Student: The target is the DUF2007 domain-containing protein from a Bacillota bacterium, and the binder is a nanobody. Residues are numbered sequentially along each chain, not by an antibody scheme.
Target sequence: MRDNRKDELVTLIEVDTLVRADLIRSILQGSGIPSYIPDEGFGSAYGGVFGLKIKVRREDLAKAREVLEGKS
Starting nanobody: QVQLQESGGGLVQAGDSLRLSCTTSGSSSRPSIMGWFRQAPGEEREFGASILSTGSTFYADSVKGRFTISRDNAKNTVYLQMNSLKAEDTAVYYCAAMSFGDWESGSESFYWGQGTQVTVSS

Predicted starting complex, target first:
């Protein structure tokens, strides 16, 4: 039962500020890689330090990492 | 540990151009991502532009077409060329650097410069 794994969202990285998330997501967007941050209101509602999980599709994980590492 | 030093800020008139510089130094590997953020008085710090070690560049919609990020690897320097400056561009501009370590642990390193003031008067 693995026919749904193409659509699975996996965590690329967890960052602790919106500015770091914005930087990463701007690069992913410009590279044609969709990204998602689930339930961001939960972190802000508690006022504590909660990570922002940037998720991508499983099939995009390797490409997203390669782009962000800046490999030539 | 990476250190970032900005320069090139100042007071200019609307319509002018200005080039900011950010020089990196330190004992760690060269960051894979360099960028510029800005913070206007009373506002949150916002993304402006970024450049990857591959040379790829990315821009916020608010600066597209007016700002150009570039780099000179021999000098370990990233530039922000700002053209057609407007009063709304008045802000402290911060250089930023980001590198990634072990993806399984989710580690990343993020560094700010001290900022350089850009003031655009009419």
């Amino acid at each position: 039962m693995r026919d749904n794994r193409k659509d699975e969202l996996v965590t690329l990285i967890e960052v602790d500020t919106l500015v770091r998330a914005d930087l990463i997501r701007s690069i992913l967007q410009g590279s044609g890689i969709p990204s998602y941050i689930p339930d961001e209101g939960f972190g802000s509602a508690y006022g504590g330090v909660f990570g922002l999980k940037i998720k991508v599709r499983r099939e995009d994980l390797a490409k997203a990492r390669e782009v962000l590492e800046g490999k030539s | 540990q990476v250190q970032l030093q900005e320069s090139g800020g100042g007071l200019v008139q609307a319509g002018d151009s200005l080039r900011l510089s950010c020089t990196t130094s330190g004992s760690s590997s060269r960051p894979s991502i360099m960028g510029w953020f800005r913070q206007a008085p009373g506002e949150e710090r916002e993304f402006g532009a970024s450049i990857l070690s591959t040379g790829s560049t990315f821009y916020a919609d608010s600066v597209k077409g007016r700002f150009t990020i570039s780099r000179d690897n021999a000098k370990n320097t990233v530039y922000l060329q700002m053209n057609s400056l407007k009063a709304e561009d008045t802000a402290v501009y911060y250089c930023a650097a980001m590198s990634f370590g072990d993806w399984e642990s989710g580690s990343e390193s993020f560094y700010w410069g001290q900022g350089t003031q850009v003031t655009v008067s009419s």
All structures and outcomes here are computed: each effect is a structure prediction model's reading of the interface, and no experiment has confirmed any of them. The first candidate changes Phe58 to Ile, in CDR2 of the nanobody. Both side chains are hydrophobic, so does the swap matter?

Tutor: It matters a great deal: the candidate ranks far lower than the starting design, which stays the running best. In the starting design, the ring of Phe58 lies against Ile27 and Gly30 on a helix of the target. With Ile58, the model no longer settles on a confident arrangement of the two proteins, so there are no new contacts to compare. A likely reason is size: Ile is greasy too, but it is smaller than Phe and has no flat aromatic face to lay over the helix.

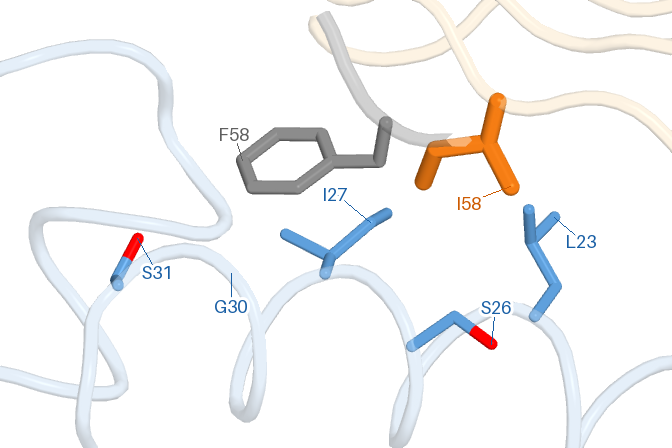
Phe58 to Ile in CDR2, with the old side chain in gray, the new one in orange and target residues Leu23, Ser26, Ile27, Gly30 and Ser31 in blue. Only one of the repeated predictions is pictured each time, with dashes for its possible hydrogen bonds; the text follows the consensus of the predictions, so the two can differ.

Student: Next, still on the starting design, comes Glu104 to Arg in CDR3. This reverses the charge at a residue that has only a marginal contact with the target's Arg65. What does the model make of it?

Tutor: The modelled interface deteriorates sharply, and the starting design is kept. Glu104 sits near Arg65, a positively charged residue on a target helix, without holding it firmly. Once Arg104 is in place, a confident pose is lost again. The plausible explanation is charge: Glu is at least compatible with a positive neighbour, whereas Arg puts two positive groups close together.

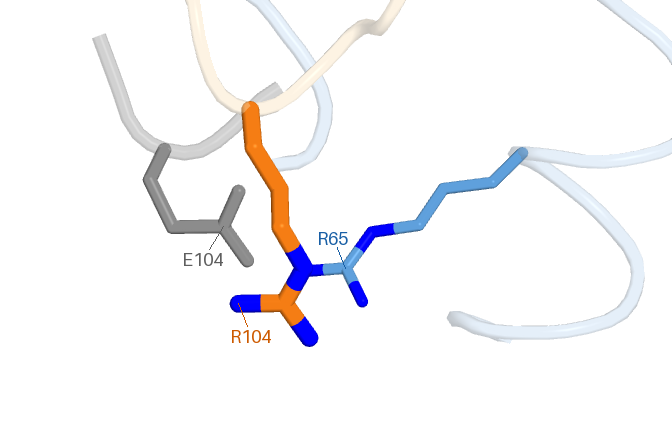
Glu104 to Arg in CDR3, shown beside target residue Arg65.

Student: The third candidate is Thr54 to Asn, in CDR2. Thr54 rests on Gly70, in the loop near the end of the target chain. Both side chains are small and polar, so is there anything to gain?

Tutor: There is: the modelled interaction gets stronger, and Asn54 is carried forward in a new running best. Asn54 keeps the contact with Gly70 and adds a hydrogen bond to Ser72. Next door, the hydrogen bond from Ser53 moves from the backbone of Gly70 to the backbone of Glu69. The gain probably comes from the amide of Asn, which offers more hydrogen-bonding capacity than the single hydroxyl of Thr, in a stretch of target rich in polar groups.

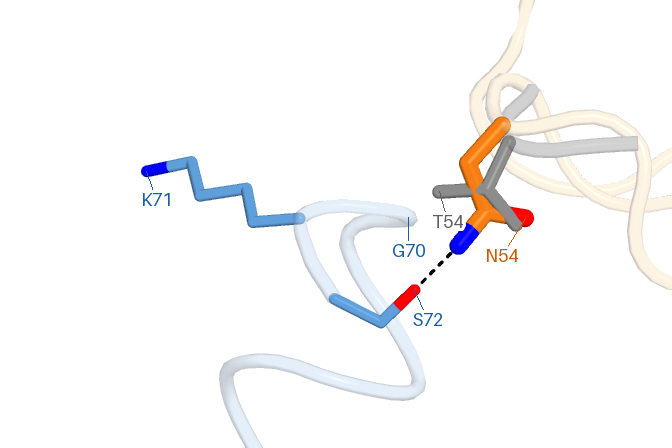
Thr54 to Asn in CDR2, with target residues Gly70, Lys71 and Ser72.

Student: With Asn54 in place, position 104 is tried again, this time as Glu104 to Asp. The charge stays negative and the side chain gets shorter. Does that shift the ranking?

Tutor: Hardly at all; the two designs rank about level, so Glu104 stays. The contacts alone might have suggested a gain, because Glu104 has no steady partner in this running best while Asp104 is modelled in a salt bridge with Arg65. Elsewhere, Leu52 of the nanobody loses its contact with the target's Val67. The contacts don't settle why the result is flat, though a salt bridge at the edge of an interface often adds little.

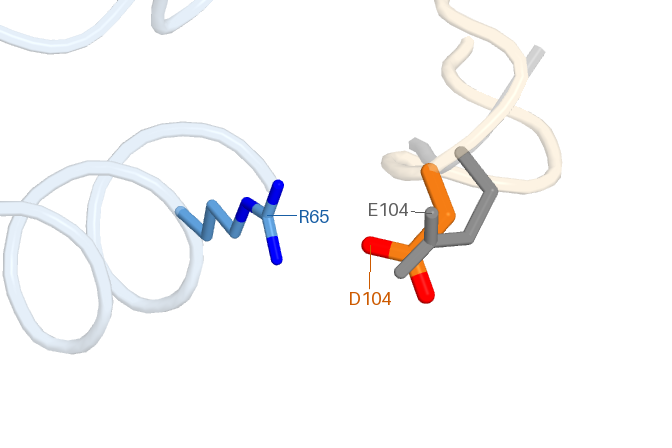
Glu104 to Asp in CDR3, with target residue Arg65.

Student: Then Asn54 to Ala. That strips the side chain at 54 down to a single methyl group. Is the amide needed, or is any small residue enough?

Tutor: The substitution is predicted to diminish binding, so Asn54 remains in the running best. Asn54 was touching Gly70 and hydrogen bonding to Ser72; Ala54 only rests against Ser72. Two neighbouring contacts also disappear, the one between Leu52 and Val67 and the hydrogen bond from Ser53 to the backbone of Glu69. The simplest inference is that Ala cannot make a side-chain hydrogen bond, which leaves this polar part of the target less well satisfied.

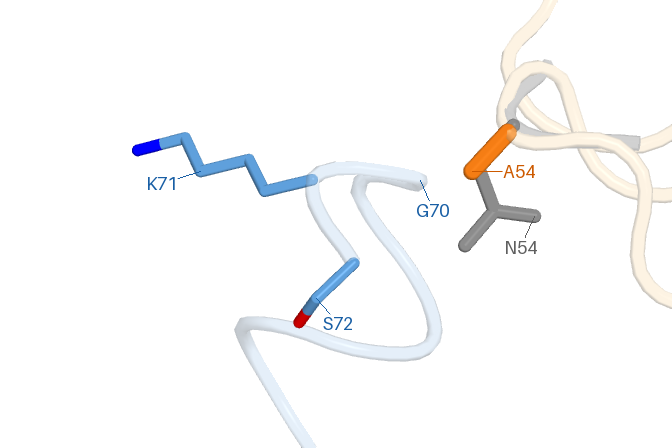
Asn54 to Ala in CDR2, with target residues Gly70, Lys71 and Ser72.

Student: The neighbouring residue is next: Ser53 to Gln. Ser53 hydrogen bonds to the backbone of Glu69, and Gln is longer but still polar. Does the extra length help or hurt?

Tutor: Neither, as far as the model can tell: the ranking is essentially unchanged and Ser53 is kept. Gln53 gives up the hydrogen bond to Glu69 and lies against Gly70 instead. Asn54 gains a hydrogen bond between its own backbone and that of Gly70, while Ser32 in CDR1 loses one to the backbone of Leu68. Gains and losses may simply cancel.

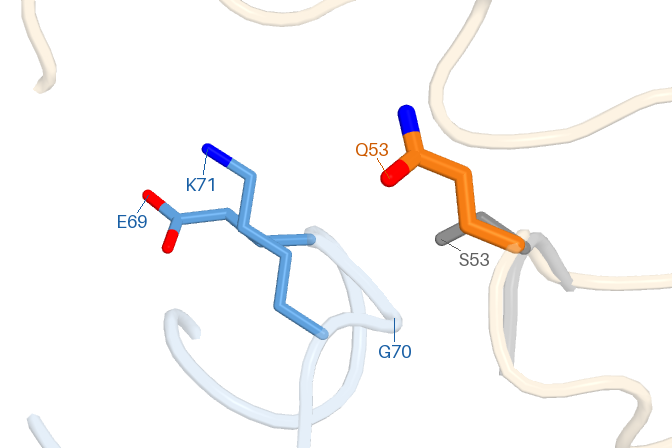
Ser53 to Gln in CDR2, with target residues Glu69, Gly70 and Lys71.

Student: Now Ser56 to Arg, also in CDR2. Ser56 has no steady contact with the target, so this puts a long, charged side chain where there was almost nothing. What happens?

Tutor: This candidate ranks higher and becomes the running best, now carrying Asn54 and Arg56. Arg56 hydrogen bonds to Ser31, at the end of a target helix, and to the backbone of Ser72. Two contacts drop out, Ser32 with the backbone of Leu68 and Leu52 with Val67, yet the overall prediction still improves. Reach is the likely advantage: Arg is long and has several groups able to hydrogen bond, whereas Ser is too short to hold a partner here.

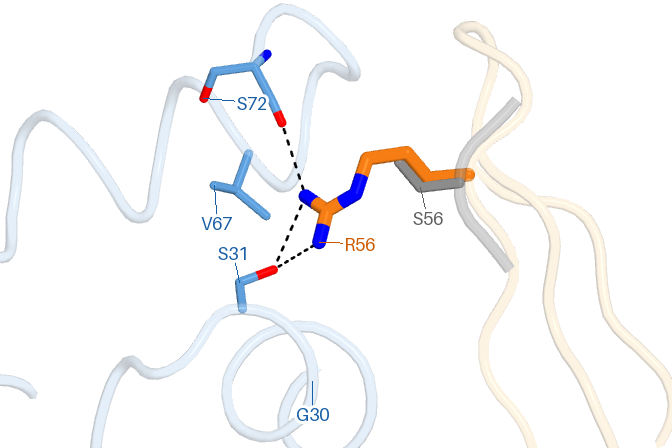
Ser56 to Arg in CDR2, with target residues Gly30, Ser31, Val67 and Ser72.

Student: Glu104 to Asp comes back on this new background. Here Glu104 is modelled in a salt bridge with Arg65, so is there now something to lose?

Tutor: Even so, the modelled interface holds steady, and Glu104 stays. Asp104 makes only glancing contact with Arg65, and Phe100 in CDR3 loses its contact with Ile24. On the earlier background it was Asp that had the salt bridge and Glu that lacked it, and the ranking did not move then either. This suggests that the modelled salt bridge comes and goes without carrying much weight.

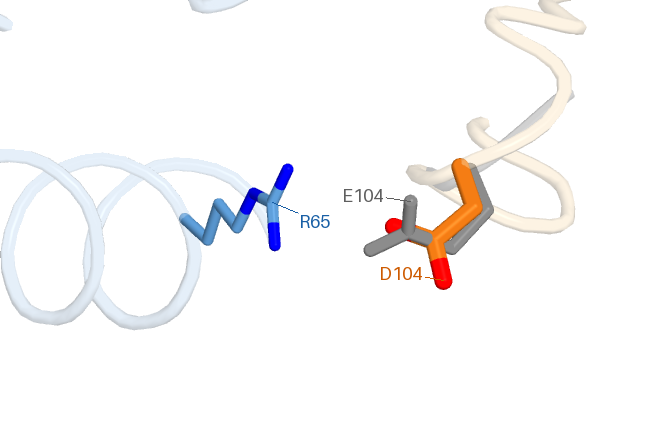
Glu104 to Asp in CDR3 on the background with Asn54 and Arg56, with target residue Arg65.

Student: Position 53 returns as well, as Ser53 to Tyr. Tyr brings a large ring and a hydroxyl. Can the target make use of them?

Tutor: Apparently not, since the candidate ranks lower and Ser53 is retained. Ser53 was hydrogen bonding to the backbone of Glu69, while Tyr53 finds no steady contact with the target at all. Ser32 regains its hydrogen bond to the backbone of Leu68, but that does not rescue the prediction. Size is the probable problem, as the bulky ring seems to have no place to rest at this position, where the slimmer Gln was tolerated.

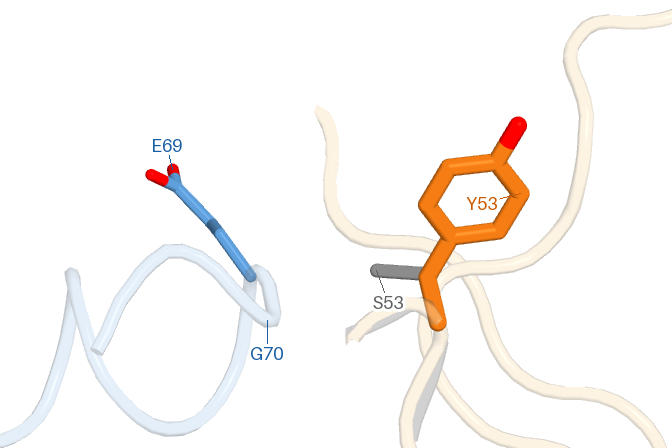
Ser53 to Tyr in CDR2, with target residues Glu69 and Gly70.

Student: What about Phe58 to Val? The background is different now, and Val is another hydrophobic side chain without a ring.

Tutor: The modelled interface deteriorates badly, and Phe58 stays. This time there is a pose to inspect: Val58 still touches Ile27 and picks up Ser26, but it loses Gly30. Arg56 shifts towards Gly30 and Ser31 and gives up its hydrogen bond to the backbone of Ser72, and Phe100 loses Ile24. Val, like Ile before it, is hydrophobic but small and not aromatic, so the two results together suggest that the position needs the size or the ring of Phe, not just greasiness.

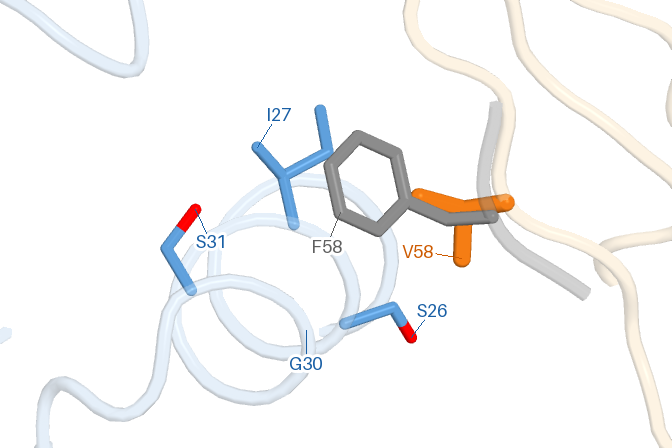
Phe58 to Val in CDR2, with target residues Ser26, Ile27, Gly30 and Ser31.

Student: The next one is Asn54 to Thr, which restores the original residue at 54 while Arg56 is present. Does Asn still matter with that Arg alongside?

Tutor: It does, because the substitution is predicted to weaken binding, and Asn54 is kept. In this running best Asn54 touches Gly70 and hydrogen bonds to its backbone; Thr54 touches Gly70 and Lys71 but makes no hydrogen bond. Ser53 also loses its hydrogen bond to the backbone of Glu69, and Met98 loses contact with Arg20, while Ser32 gains a hydrogen bond to the backbone of Leu68. This agrees with the earlier comparisons, in which the hydrogen-bonding amide of Asn was preferred over both Thr and Ala.

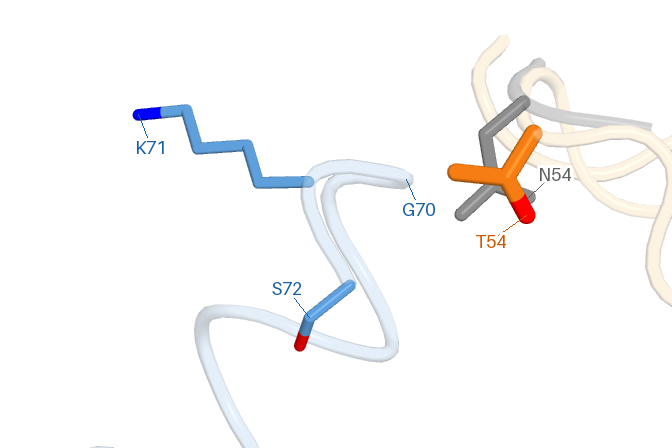
Asn54 to Thr in CDR2, with target residues Gly70, Lys71 and Ser72.

Student: Moving to CDR3, Glu108 to Tyr removes a negative charge that forms a salt bridge with the target's Arg20. Can an uncharged ring make up for that?

Tutor: It more than makes up for it: the modelled interaction gets stronger, and the running best now carries Asn54, Arg56 and Tyr108. Tyr108 lies against Ile13, Val15 and Arg20, and hydrogen bonds to Arg20 and to Asp16, including the backbone of Asp16. Only the contact between Met98 and Arg20 is lost elsewhere. Tyr likely suits this spot because it is both hydrophobic and polar: its ring can cover Ile13 and Val15 while its hydroxyl serves the polar neighbours. Glu would also bring a negative charge near Asp16.

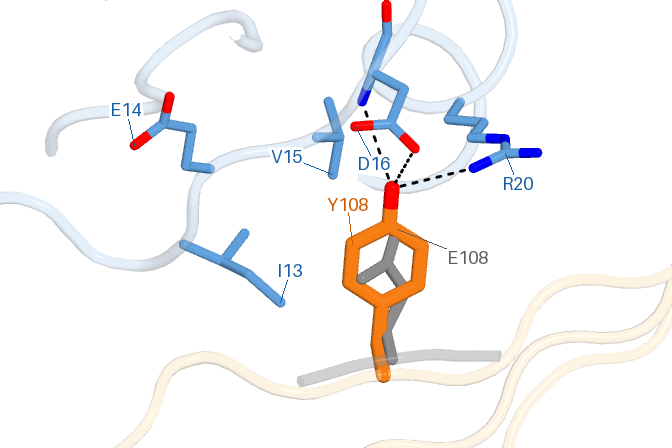
Glu108 to Tyr in CDR3, with target residues Ile13, Glu14, Val15, Asp16 and Arg20.

Student: Close by, Phe110 to Glu works the other way round, replacing a ring that rests on Arg20 with a negative charge. Is a salt bridge the better partner for that Arg?

Tutor: By a wide margin, no: the candidate ranks far lower, and Phe110 stays. Glu110 does form the salt bridge with Arg20 and still touches it. But Tyr108 loses its hydrogen bonds to Arg20 and to the backbone of Asp16, and Phe100 loses Ile24, while Ser32 gains contacts with Leu68 and Glu69. One reading is that Glu110 competes with Tyr108 for Arg20, and that one new charge pair does not repay the loss of a large hydrophobic ring.

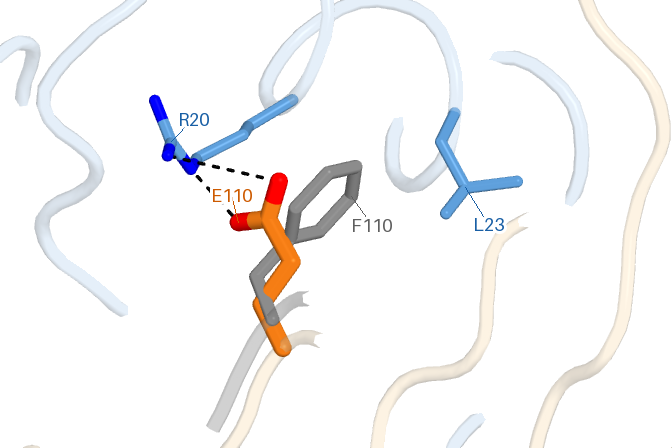
Phe110 to Glu in CDR3, with target residues Arg20 and Leu23.

Student: Glu104 to Asp is tried once more, now with Tyr108 present. Does the new background change the answer?

Tutor: No, the ranking is flat again and Glu104 remains. Glu104 has no steady contact in this running best, and Asp104 only grazes Arg65. Asn54 loses its hydrogen bond to the backbone of Ser72, without a visible cost. On three backgrounds, then, Glu and Asp come out as equals.

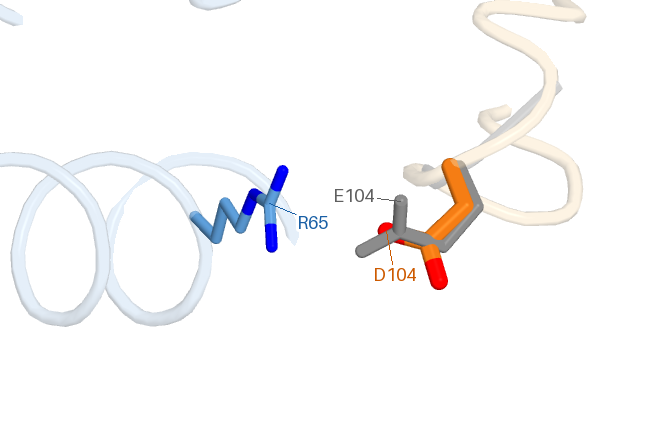
Glu104 to Asp in CDR3 on the background with Tyr108, with target residue Arg65.

Student: Then Ser105 to Arg, one residue along in CDR3. Ser105 touches nothing on the target. Could a long, positive side chain find something?

Tutor: It doesn't, and the modelled interface is effectively unchanged, so Ser105 is kept. Arg105 has no steady contact either. Ser32 gains contacts with Leu68 and Glu69, and Glu104 pairs with Arg65, but these shifts bring no predicted benefit. The position most likely lies too far from the target to matter much.

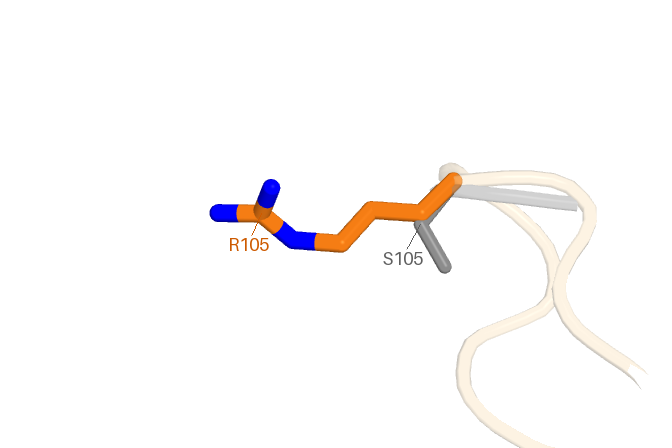
Ser105 to Arg in CDR3, where no target residue is close enough to be drawn.

Student: And Ser107 to Asp, which adds a negative charge at another CDR3 position without a steady contact?

Tutor: That leaves the ranking where it was, and Ser107 stays. Asp107 doesn't reach the target, and the same side effects appear at Ser32 and Glu104. Since those contacts turn up without any change in rank, they are poor guides to predicted strength.

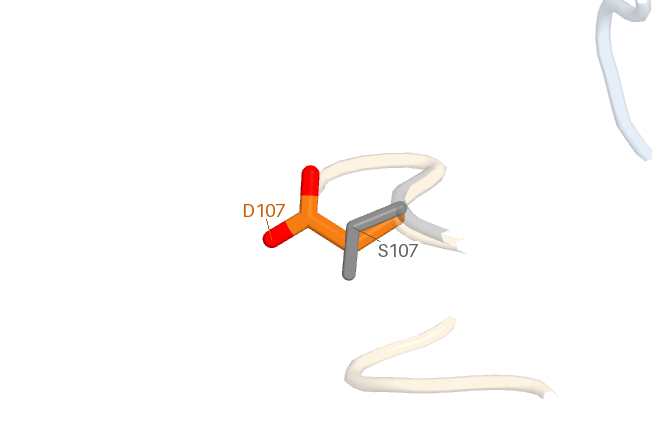
Ser107 to Asp in CDR3, where no target residue is close enough to be drawn.

Student: So which design is the overall best, and how does it compare with the start?

Tutor: It is the one carrying Thr54 to Asn, Ser56 to Arg and Glu108 to Tyr. It ranks far higher than the starting design, with a confidently predicted interface.
Final nanobody: QVQLQESGGGLVQAGDSLRLSCTTSGSSSRPSIMGWFRQAPGEEREFGASILSNGRTFYADSVKGRFTISRDNAKNTVYLQMNSLKAEDTAVYYCAAMSFGDWESGSYSFYWGQGTQVTVSS

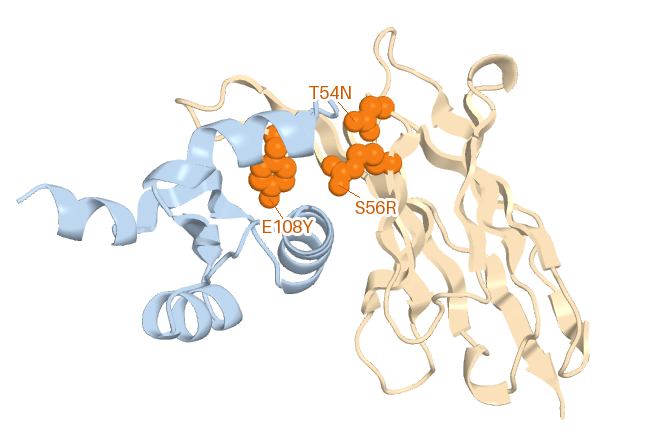
The whole final complex, with the target in pale blue, the nanobody in pale orange, and the side chains that differ from the start, Asn54, Arg56 and Tyr108, as orange spheres.

Student: What does this target want from a binder, then?

Tutor: The predictions favor a hydrophobic, largely aromatic core with polar side chains around it. Phe58 should stay large and aromatic against Ile27 and Gly30, as both Ile and Val cost a great deal. Phe110 should keep its ring on Arg20; Glu is the only replacement tried there, and it fares very badly even with a salt bridge. Ile33, Phe37, Phe47, Met98, Phe100 and Trp103 complete the modelled hydrophobic contact but were never varied, so their importance is only inferred.

Around that core, position 54 favors Asn over Thr and Ala, for hydrogen bonds to the loop at Gly70 and Ser72. Position 56 favors a long hydrogen-bonding side chain such as Arg over Ser, to reach Ser31 and Ser72. Position 108 favors Tyr, which can cover Ile13 and Val15 and still hydrogen bond near Asp16 and Arg20.

What to avoid is just as specific: a bulky ring at 53, where Ser and Gln do equally well, and a positive charge at 104, near Arg65, where Glu and Asp are interchangeable. Changes at 105 and 107 look neutral, because neither side chain reaches the target. Finally, a new salt bridge is no guarantee of a better prediction: those at 104 brought no gain, and the one at 110 came with a large loss.